# Side-chain recognition of a cysteine-rich CPCC domain-containing protein

Target, a cysteine-rich CPCC domain-containing protein or one domain of it: MKYTCIICGYKTLDGRYDWDICPICFWEDDVLYDGQDSDSPANGGLNISQAQANFMIFGACCLKDRGSVRAPTSQDEKDPDWQPLAEALRLLEEET

Starting design, a 91-residue minibinder: GLEEFSEEDRKKIEEIKKELEEKIKERGLSKKDAAYIINLLLYKSYKYSKRKREILFELAVEKYKEYKKKGLKKGAMKELWKELEEELKNQ

A model of the two together, with the target as the first chain:
Amino acid sequence: MKYTCIICGYKTLDGRYDWDICPICFWEDDVLYDGQDSDSPANGGLNISQAQANFMIFGACCLKDRGSVRAPTSQDEKDPDWQPLAEALRLLEEET
Amino acid sequence: GLEEFSEEDRKKIEEIKKELEEKIKERGLSKKDAAYIINLLLYKSYKYSKRKREILFELAVEKYKEYKKKGLKKGAMKELWKELEEELKNQ
């Protein structure tokens, strides 16, 4: 069973809060997510909403990680209950 | 996300968070350093006794400073935790 990555919404993690790195967006899972925005020390202090927006914009949680990610395919399972934070959607709108 | 923890463990994790915040305040750690130490210990140390958690905190502060000098790269938390557990066995 795979657990949902809070940044990209795909079920890619072998465990929760075990510092696994999501292969799709390259997020290191170091935060207990409760639906609120927070900074991630393992990801250079990047906050969840910005990482979510980054993934929606350029396919990675952080610009420097673009060479390490892979695009999702039809074989990847997206969590139907996952959604980005409202702030992530606001940030996405600002880029467009 | 706390559903993977029992109700008893979730209560203990909340207690540990308060313990960590107090120790951090006593040591005067920066906000950034504190956030890293909390994320390193909070969800992994709940299975240890209070005495062992105190040892883990002190070891974490020391080793985090070493890692920080080398540059905190992605994956460092997992490496740090492994080193902390190994050091704890020697206590």

The target's site comprised strands bearing Trp19, Asp20, Phe26 and Glu28, and loops bearing Tyr17, Asp18, Asp30, Leu32 and Pro41. The binder faced it with its N-terminal loop, helix 2 (including positions 35–44), the loop around position 74, and helix 4 (including 77–81).

All structures and changes in binding were predicted by computation, and none was observed experimentally. Each mutant was made from, and compared with, the best design so far, called the incumbent. Substitutions were always in the binder.

## Mutant 1

With glutamate in place of Lys32 and tryptophan in place of Tyr43, the mutant was superior by the score and became the incumbent. The larger ring lay against the target's Tyr17 and Leu32, as tyrosine had, while binder Leu42 replaced Leu2 against that leucine. Position 32 made no lasting contact either way, leaving the source of the gain unclear.

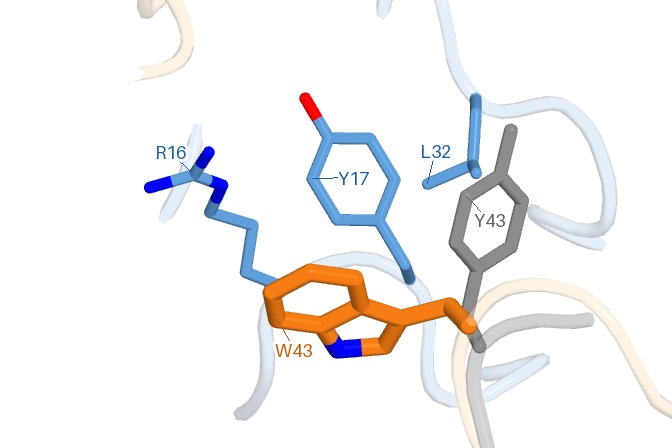
Tryptophan in place of Tyr43 near target Arg16, Tyr17 and Leu32, with the old side chain gray, the new one orange and target residues blue. The close-ups each come from a single predicted structure, whose polar contacts are dashed; the description keeps to bonds found in a majority of the models.

## Mutant 2

Glutamine in place of Leu2, tyrosine in place of Glu3, aspartate in place of Tyr36 and phenylalanine in place of Leu40 made the binder far less likely to bind, by the model. No reliable complex emerged. Leu2, Tyr36 and Leu40 had touched the target's Tyr33, Pro41 and Trp19, respectively, so several nonpolar contacts were at stake.

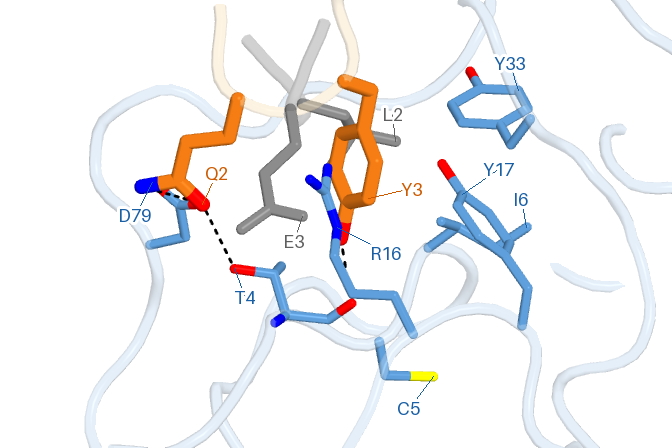
Glutamine and tyrosine in place of Leu2 and Glu3, near target Arg16, Tyr17 and Tyr33.

## Mutant 3

This mutant had tyrosines in place of Leu2 and Phe5, phenylalanine in place of Tyr36 and methionine in place of Lys78. Predicted affinity was lower. Lys78 had formed salt bridges with the target's Asp18 and Asp20 and lain against Trp19. Neutral methionine made only a backbone hydrogen bond to target Glu28, and the missing charge plausibly contributed.

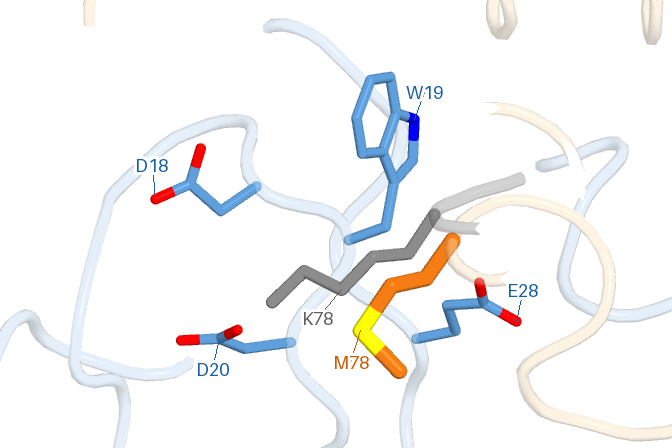
Methionine in place of Lys78, near target Asp18, Trp19, Asp20 and Glu28.

## Mutant 4

Arginines in place of Glu3 and Ala35, isoleucine in place of Tyr36 and glutamine in place of Leu40 left the modelled interaction much weaker. Arg35 gained a salt bridge to target Asp39. However, position 40 left target Trp19 to hydrogen-bond with Asp30, apparently displacing binder Asn39, which lost its own bonds there.

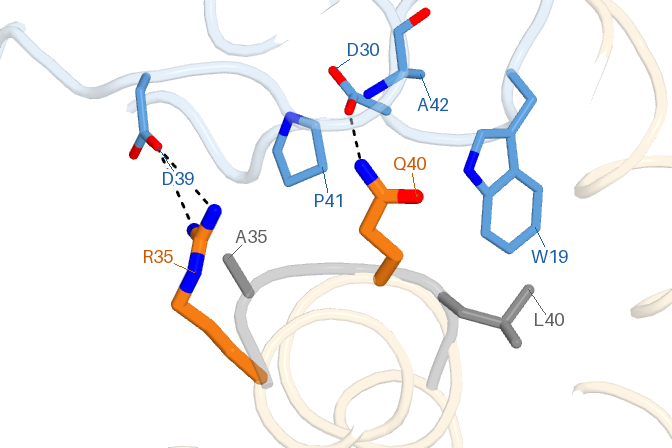
Glutamine and arginine in place of Leu40 and Ala35, near target Trp19, Asp30, Asp39 and Pro41.

## Mutant 5

Tyrosine in place of Gly1, isoleucine in place of Ala35, valine in place of Trp43 and histidine in place of Lys74 proved far inferior by the score. Tyr1 made extensive new contacts, and Val43 still reached the target's Tyr17 and Leu32, though with a smaller surface. His74 stayed against target Phe26 but lost lysine's hydrogen bonds and its salt bridge to Asp65.

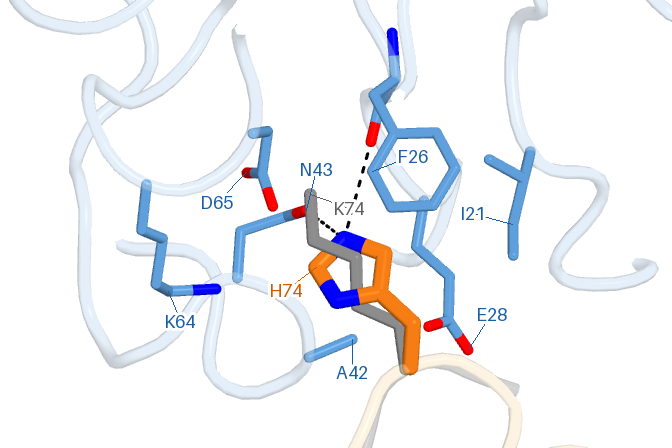
Histidine in place of Lys74, near target Ile21, Phe26, Asn43 and Asp65.

## Mutant 6

Predicted affinity was lower with arginine in place of Lys74 and tyrosine in place of Met77. Arginine preserved the salt bridge to target Asp65. Tyr77 hydrogen-bonded to target Asp30, while binder Asn39 lost its bond to that carboxylate, and both positions lost touch with target Pro41. The ring may have crowded this shared patch.

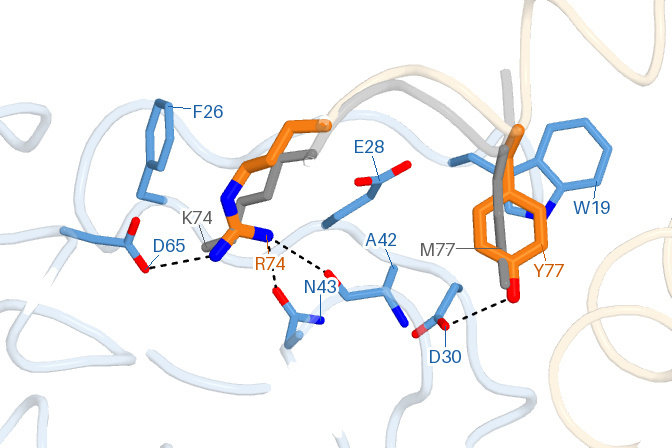
Arginine and tyrosine in place of Lys74 and Met77, near target Trp19, Phe26, Asp30 and Asp65.

## Mutant 7

With phenylalanine in place of Tyr36 and tyrosine in place of Trp43, the modelled interaction got weaker. Phe36 still rested on target Pro41, but Tyr43 held only the target's Leu32 and no longer Tyr17. Binder Leu42 also left that leucine. Either substitution could have been responsible.

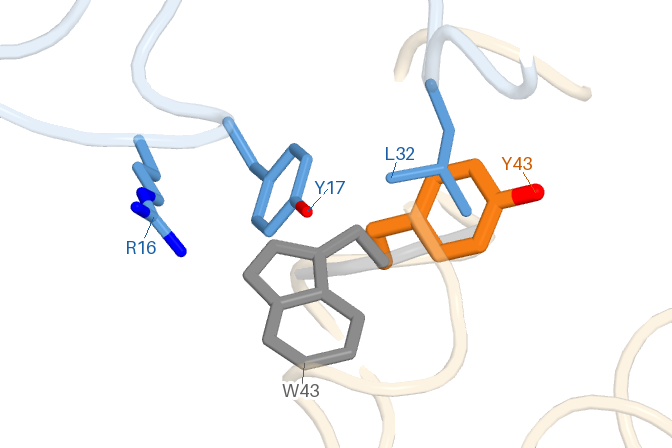
Tyrosine in place of Trp43, near target Arg16, Tyr17 and Leu32.

## Mutant 8

Leucine in place of Tyr36, glutamine in place of Asn39, phenylalanine in place of Met77 and arginine in place of Lys78 gave a much lower predicted affinity. Arg78 retained the salt bridges but not the hydrogen bond to target Asp18's backbone. The longer Gln39 missed the carboxylate of target Asp30, and Phe77 lost contact with both Asp30 and Pro41. Similar chemistry seemingly did not preserve the fit.

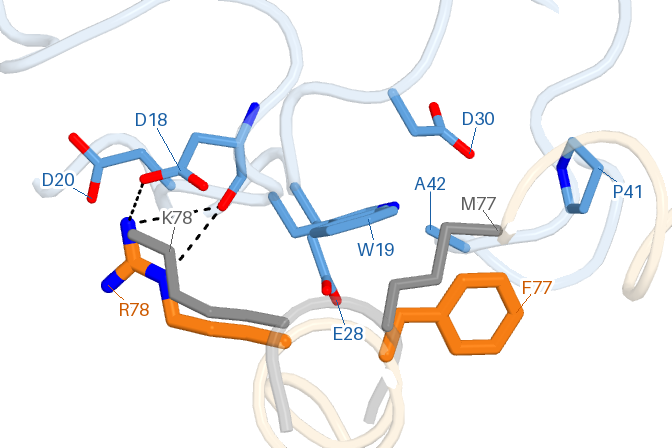
Arginine and phenylalanine in place of Lys78 and Met77, near target Asp18, Trp19, Asp20 and Asp30.

## Mutant 9

Carrying leucine in place of Gly1, alanine in place of Leu2, lysine in place of Glu3 and asparagine in place of Tyr36, this mutant was less likely to bind, by the model. Leu1 took over Leu2's contact with target Tyr33. Asn36 merely grazed target Pro41, which binder Met77 also left, so poorer coverage of the proline was a possible cause.

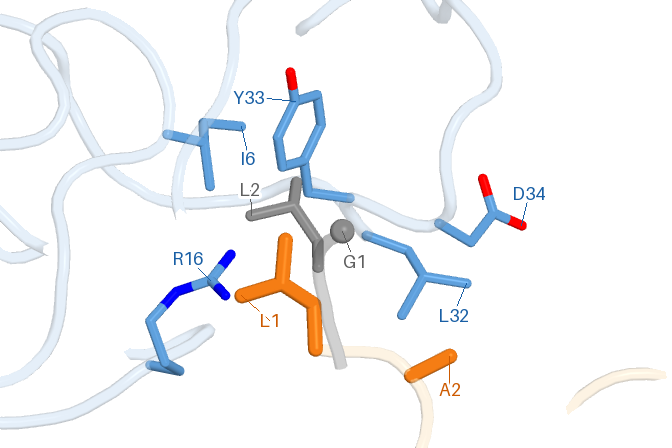
Leucine and alanine in place of Gly1 and Leu2, near target Leu32 and Tyr33, with the old binder superposed on the new pose.

## Mutant 10

Tryptophan in place of Phe5, with glutamate in place of Gly75, was inferior by the score. Trp5 kept phenylalanine's partners, the target's Tyr17 and Leu32. Glu75 touched target Ile21 but lacked glycine's backbone hydrogen bond to Glu28. A side chain here may have obstructed close approach, besides adding negative charge near an acidic surface.

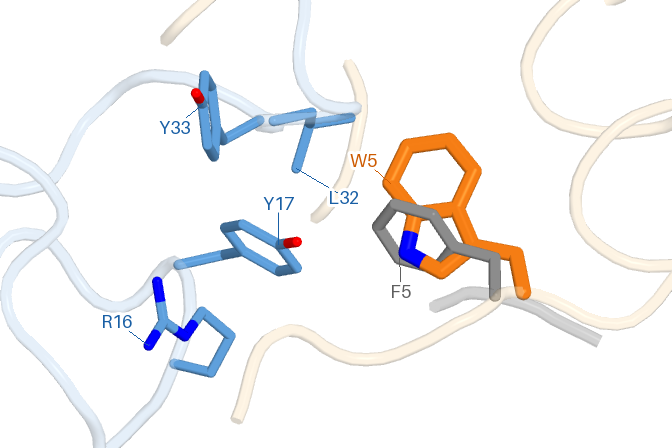
Tryptophan in place of Phe5, near target Tyr17, Leu32 and Tyr33.

## Mutant 11

Isoleucine in place of Phe5, aspartate in place of Ile13, leucine in place of Lys74 and phenylalanine in place of Trp81 left the binder much less likely to bind, by the model. Its placement became uncertain. Phe5 and Ile13 had covered target Leu32, a poor partner for aspartate, while Lys74 had met target Phe26 and Trp81 had covered target Trp19.

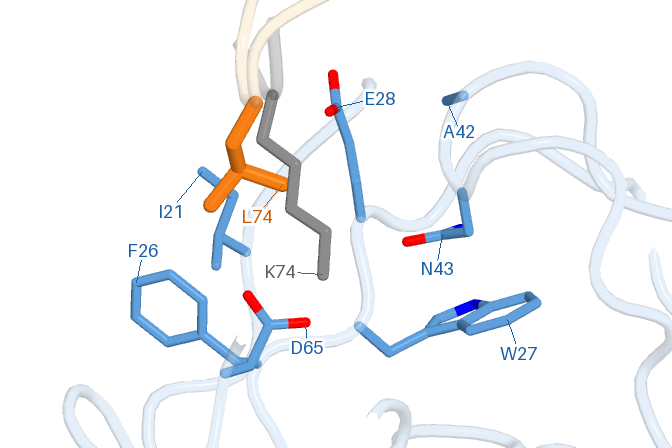
Leucine in place of Lys74, near target Phe26, Asn43 and Asp65.

## Mutant 12

The modelled interaction got far weaker with glycine in place of Tyr36, valine in place of Leu42 and asparagines in place of Gly75 and Lys78. No dependable binding geometry was found. The substitutions removed the ring on target Pro41 and the charge paired with target Asp18 and Asp20; glycine might also have loosened helix 2.

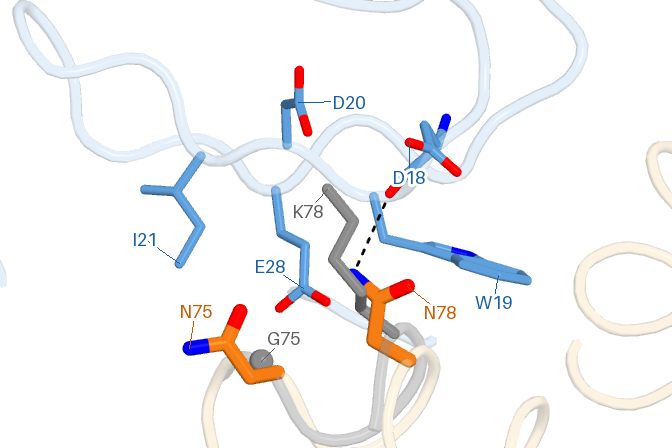
Asparagines in place of Lys78 and Gly75, near target Asp18, Asp20 and Glu28.

## Mutant 13

Tyrosine in place of Ile13 and phenylalanine in place of Asn39 made predicted affinity much lower. Position 13 lost its contact with target Leu32. Phe39 lay against the target's Asp30 and Val31 but could not replace asparagine's hydrogen bonds, probably leaving that carboxylate poorly satisfied.

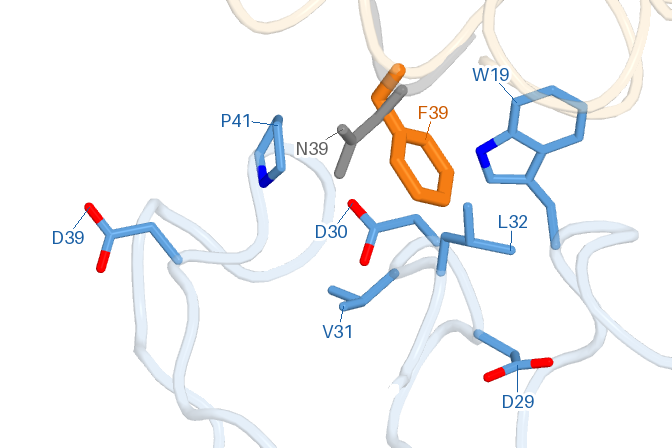
Phenylalanine in place of Asn39, near target Asp30, Val31 and Pro41.

## Mutant 14

A mutant with leucine in place of Glu3, phenylalanine in place of Tyr36, methionine in place of Lys44 and glutamate in place of Met77 was greatly inferior by the score. Met44 forfeited the salt bridge to target Asp18, and Phe36 came off target Pro41. Glu77 put a negative charge beside target Glu28, where repulsion would be expected.

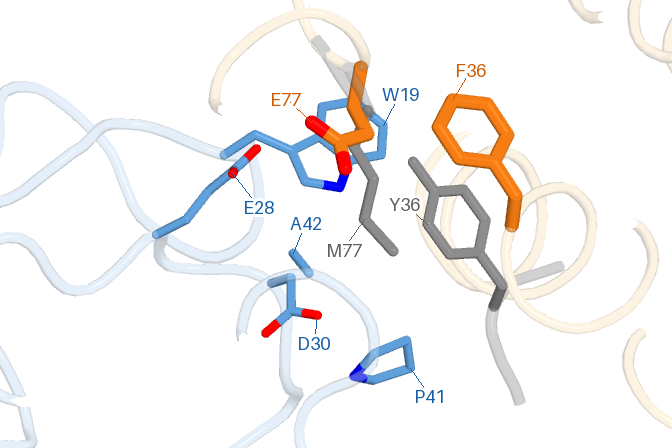
Glutamate and phenylalanine in place of Met77 and Tyr36, near target Trp19, Glu28 and Pro41.

## Mutant 15

Tryptophan in place of Phe5 and phenylalanine in place of Tyr36 weakened the modelled interaction greatly. Trp5 kept target Leu32 but lost Tyr17, and Phe36 stayed on target Pro41. Binder Leu42 and Met77 also shed contacts, yet these modest shifts did not explain so large a decline.

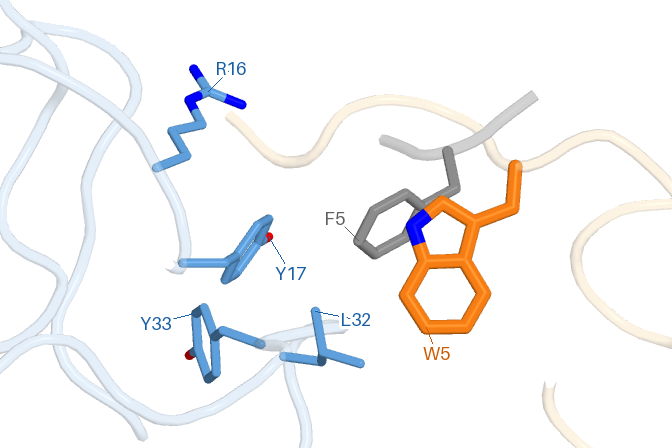
Tryptophan in place of Phe5, near target Arg16, Tyr17 and Leu32.

## Mutant 16

Valine in place of Glu4 and tyrosine in place of Trp43 gave a higher predicted affinity, and this mutant became the incumbent. Glu4 had only brushed target Arg16, whereas nonpolar valine nestled against the target's Tyr3 and Tyr17. Tyr43 met target Tyr17 and Val31, and binder Asn39 gained hydrogen bonds to target Trp19. Since Tyr43 had also appeared in mutant 7, its effect plausibly depended on the accompanying substitution.

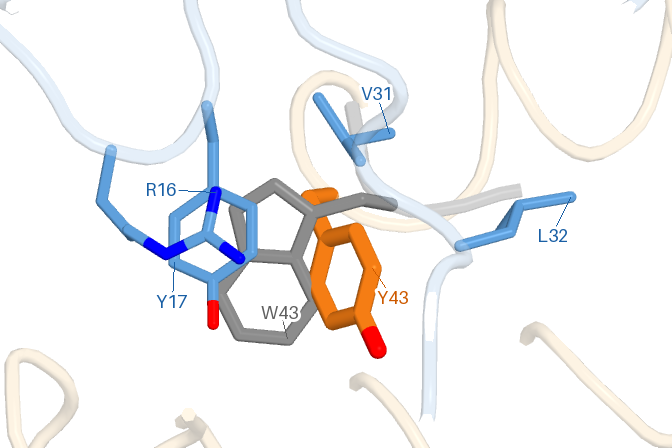
Tyrosine in place of Trp43, near target Tyr17, Val31 and Leu32.

## Mutant 17

With glutamine in place of Lys44 and phenylalanine in place of Met77, the binder was far less likely to bind, by the model. Phe77 kept methionine's contacts with the target's Trp19 and Ala42. Gln44 traded the salt bridge to target Asp18 for a hydrogen bond to Tyr17's backbone. As in mutant 14, neutralizing position 44 was a plausible cost, though position 77 changed both times.

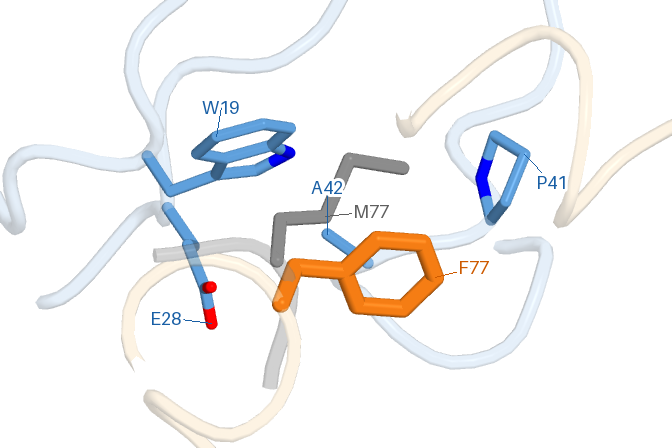
Phenylalanine in place of Met77, near target Trp19 and Ala42.

## Mutant 18

Methionine in place of Phe5, glutamine in place of Tyr43, histidine in place of Lys73 and arginine in place of Lys74 were together far inferior by the score. Met5, Gln43 and Arg74 all reached additional target residues, and His73 made no lasting contact. However, two rings had gone from beside target Tyr17, and binder Val4 left it too. Flexible chains may have replaced that aromatic packing poorly.

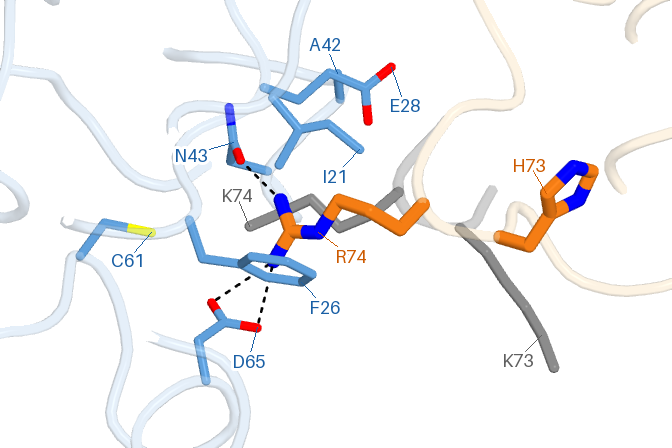
Arginine and histidine in place of Lys74 and Lys73, near target Phe26, Glu28 and Asp65.

## Mutant 19

Alanine in place of Ile24, isoleucine in place of Ala35, aspartate in place of Asn39 and proline in place of Lys74 made the modelled interaction stronger, giving a new incumbent. Position 24 lay outside the interface. Ile35 settled onto target Pro41, which alanine had only skimmed. Asp39 retained a hydrogen bond to target Trp19, despite sitting near the like charge of Asp30. Pro74 stayed on target Phe26 without lysine's salt bridge, perhaps stiffening the loop. No substitution could be credited alone.

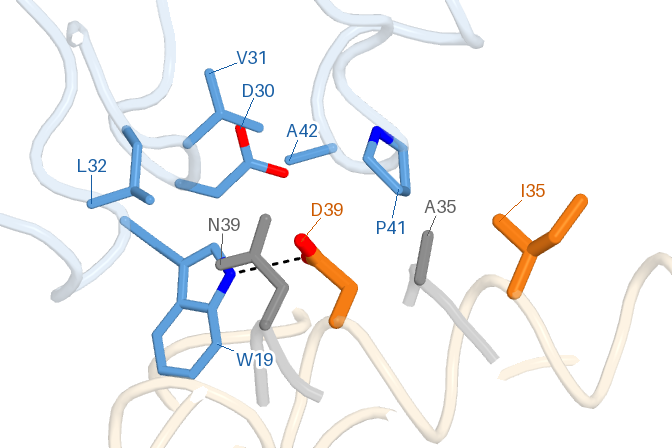
Aspartate and isoleucine in place of Asn39 and Ala35, near target Trp19, Asp30 and Pro41.

## What the predictions favored

Mutant 19 was the best design overall, with a confidently modelled interface and a far higher predicted affinity than the start. It carried Val4, Ala24, Glu32, Ile35, Asp39 and Pro74, with position 43 back at tyrosine.

Final design: GLEVFSEEDRKKIEEIKKELEEKAKERGLSKEDAIYIIDLLLYKSYKYSKRKREILFELAVEKYKEYKKKGLKPGAMKELWKELEEELKNQ

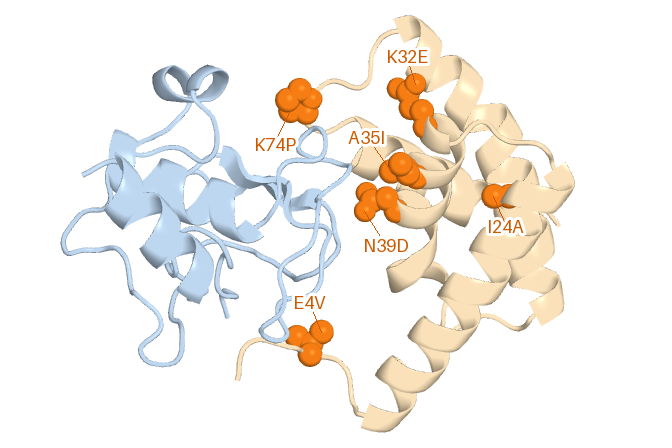
The final complex, with the target pale blue, the binder pale orange and side chains differing from the start as orange spheres.

Because substitutions always came in groups, preferences at single positions remained inferences. The predictions favored surrounding target Trp19 with the binder's nonpolar Leu40, Met77 and Trp81, flanked by Lys44 and Lys78, whose charges paired with target Asp18 and, for Lys78, Asp20. Target Tyr17 and Leu32 suited phenylalanine at binder position 5 and tyrosine or tryptophan at 43, with Val4 alongside. Target Pro41 suited Tyr36, whose every replacement came in an inferior mutant, and accommodated Ile35.

Binder position 39 favored a short polar side chain, and 75 a glycine bonding to target Glu28 through its backbone. Position 74 consistently met target Phe26 in the modelled complexes but did not require a charge. The predictions argued against neutralizing Lys44 or Lys78, putting an acid or a ring at 77, enlarging 39, or giving up the aromatic side chains at 5, 36 and 43.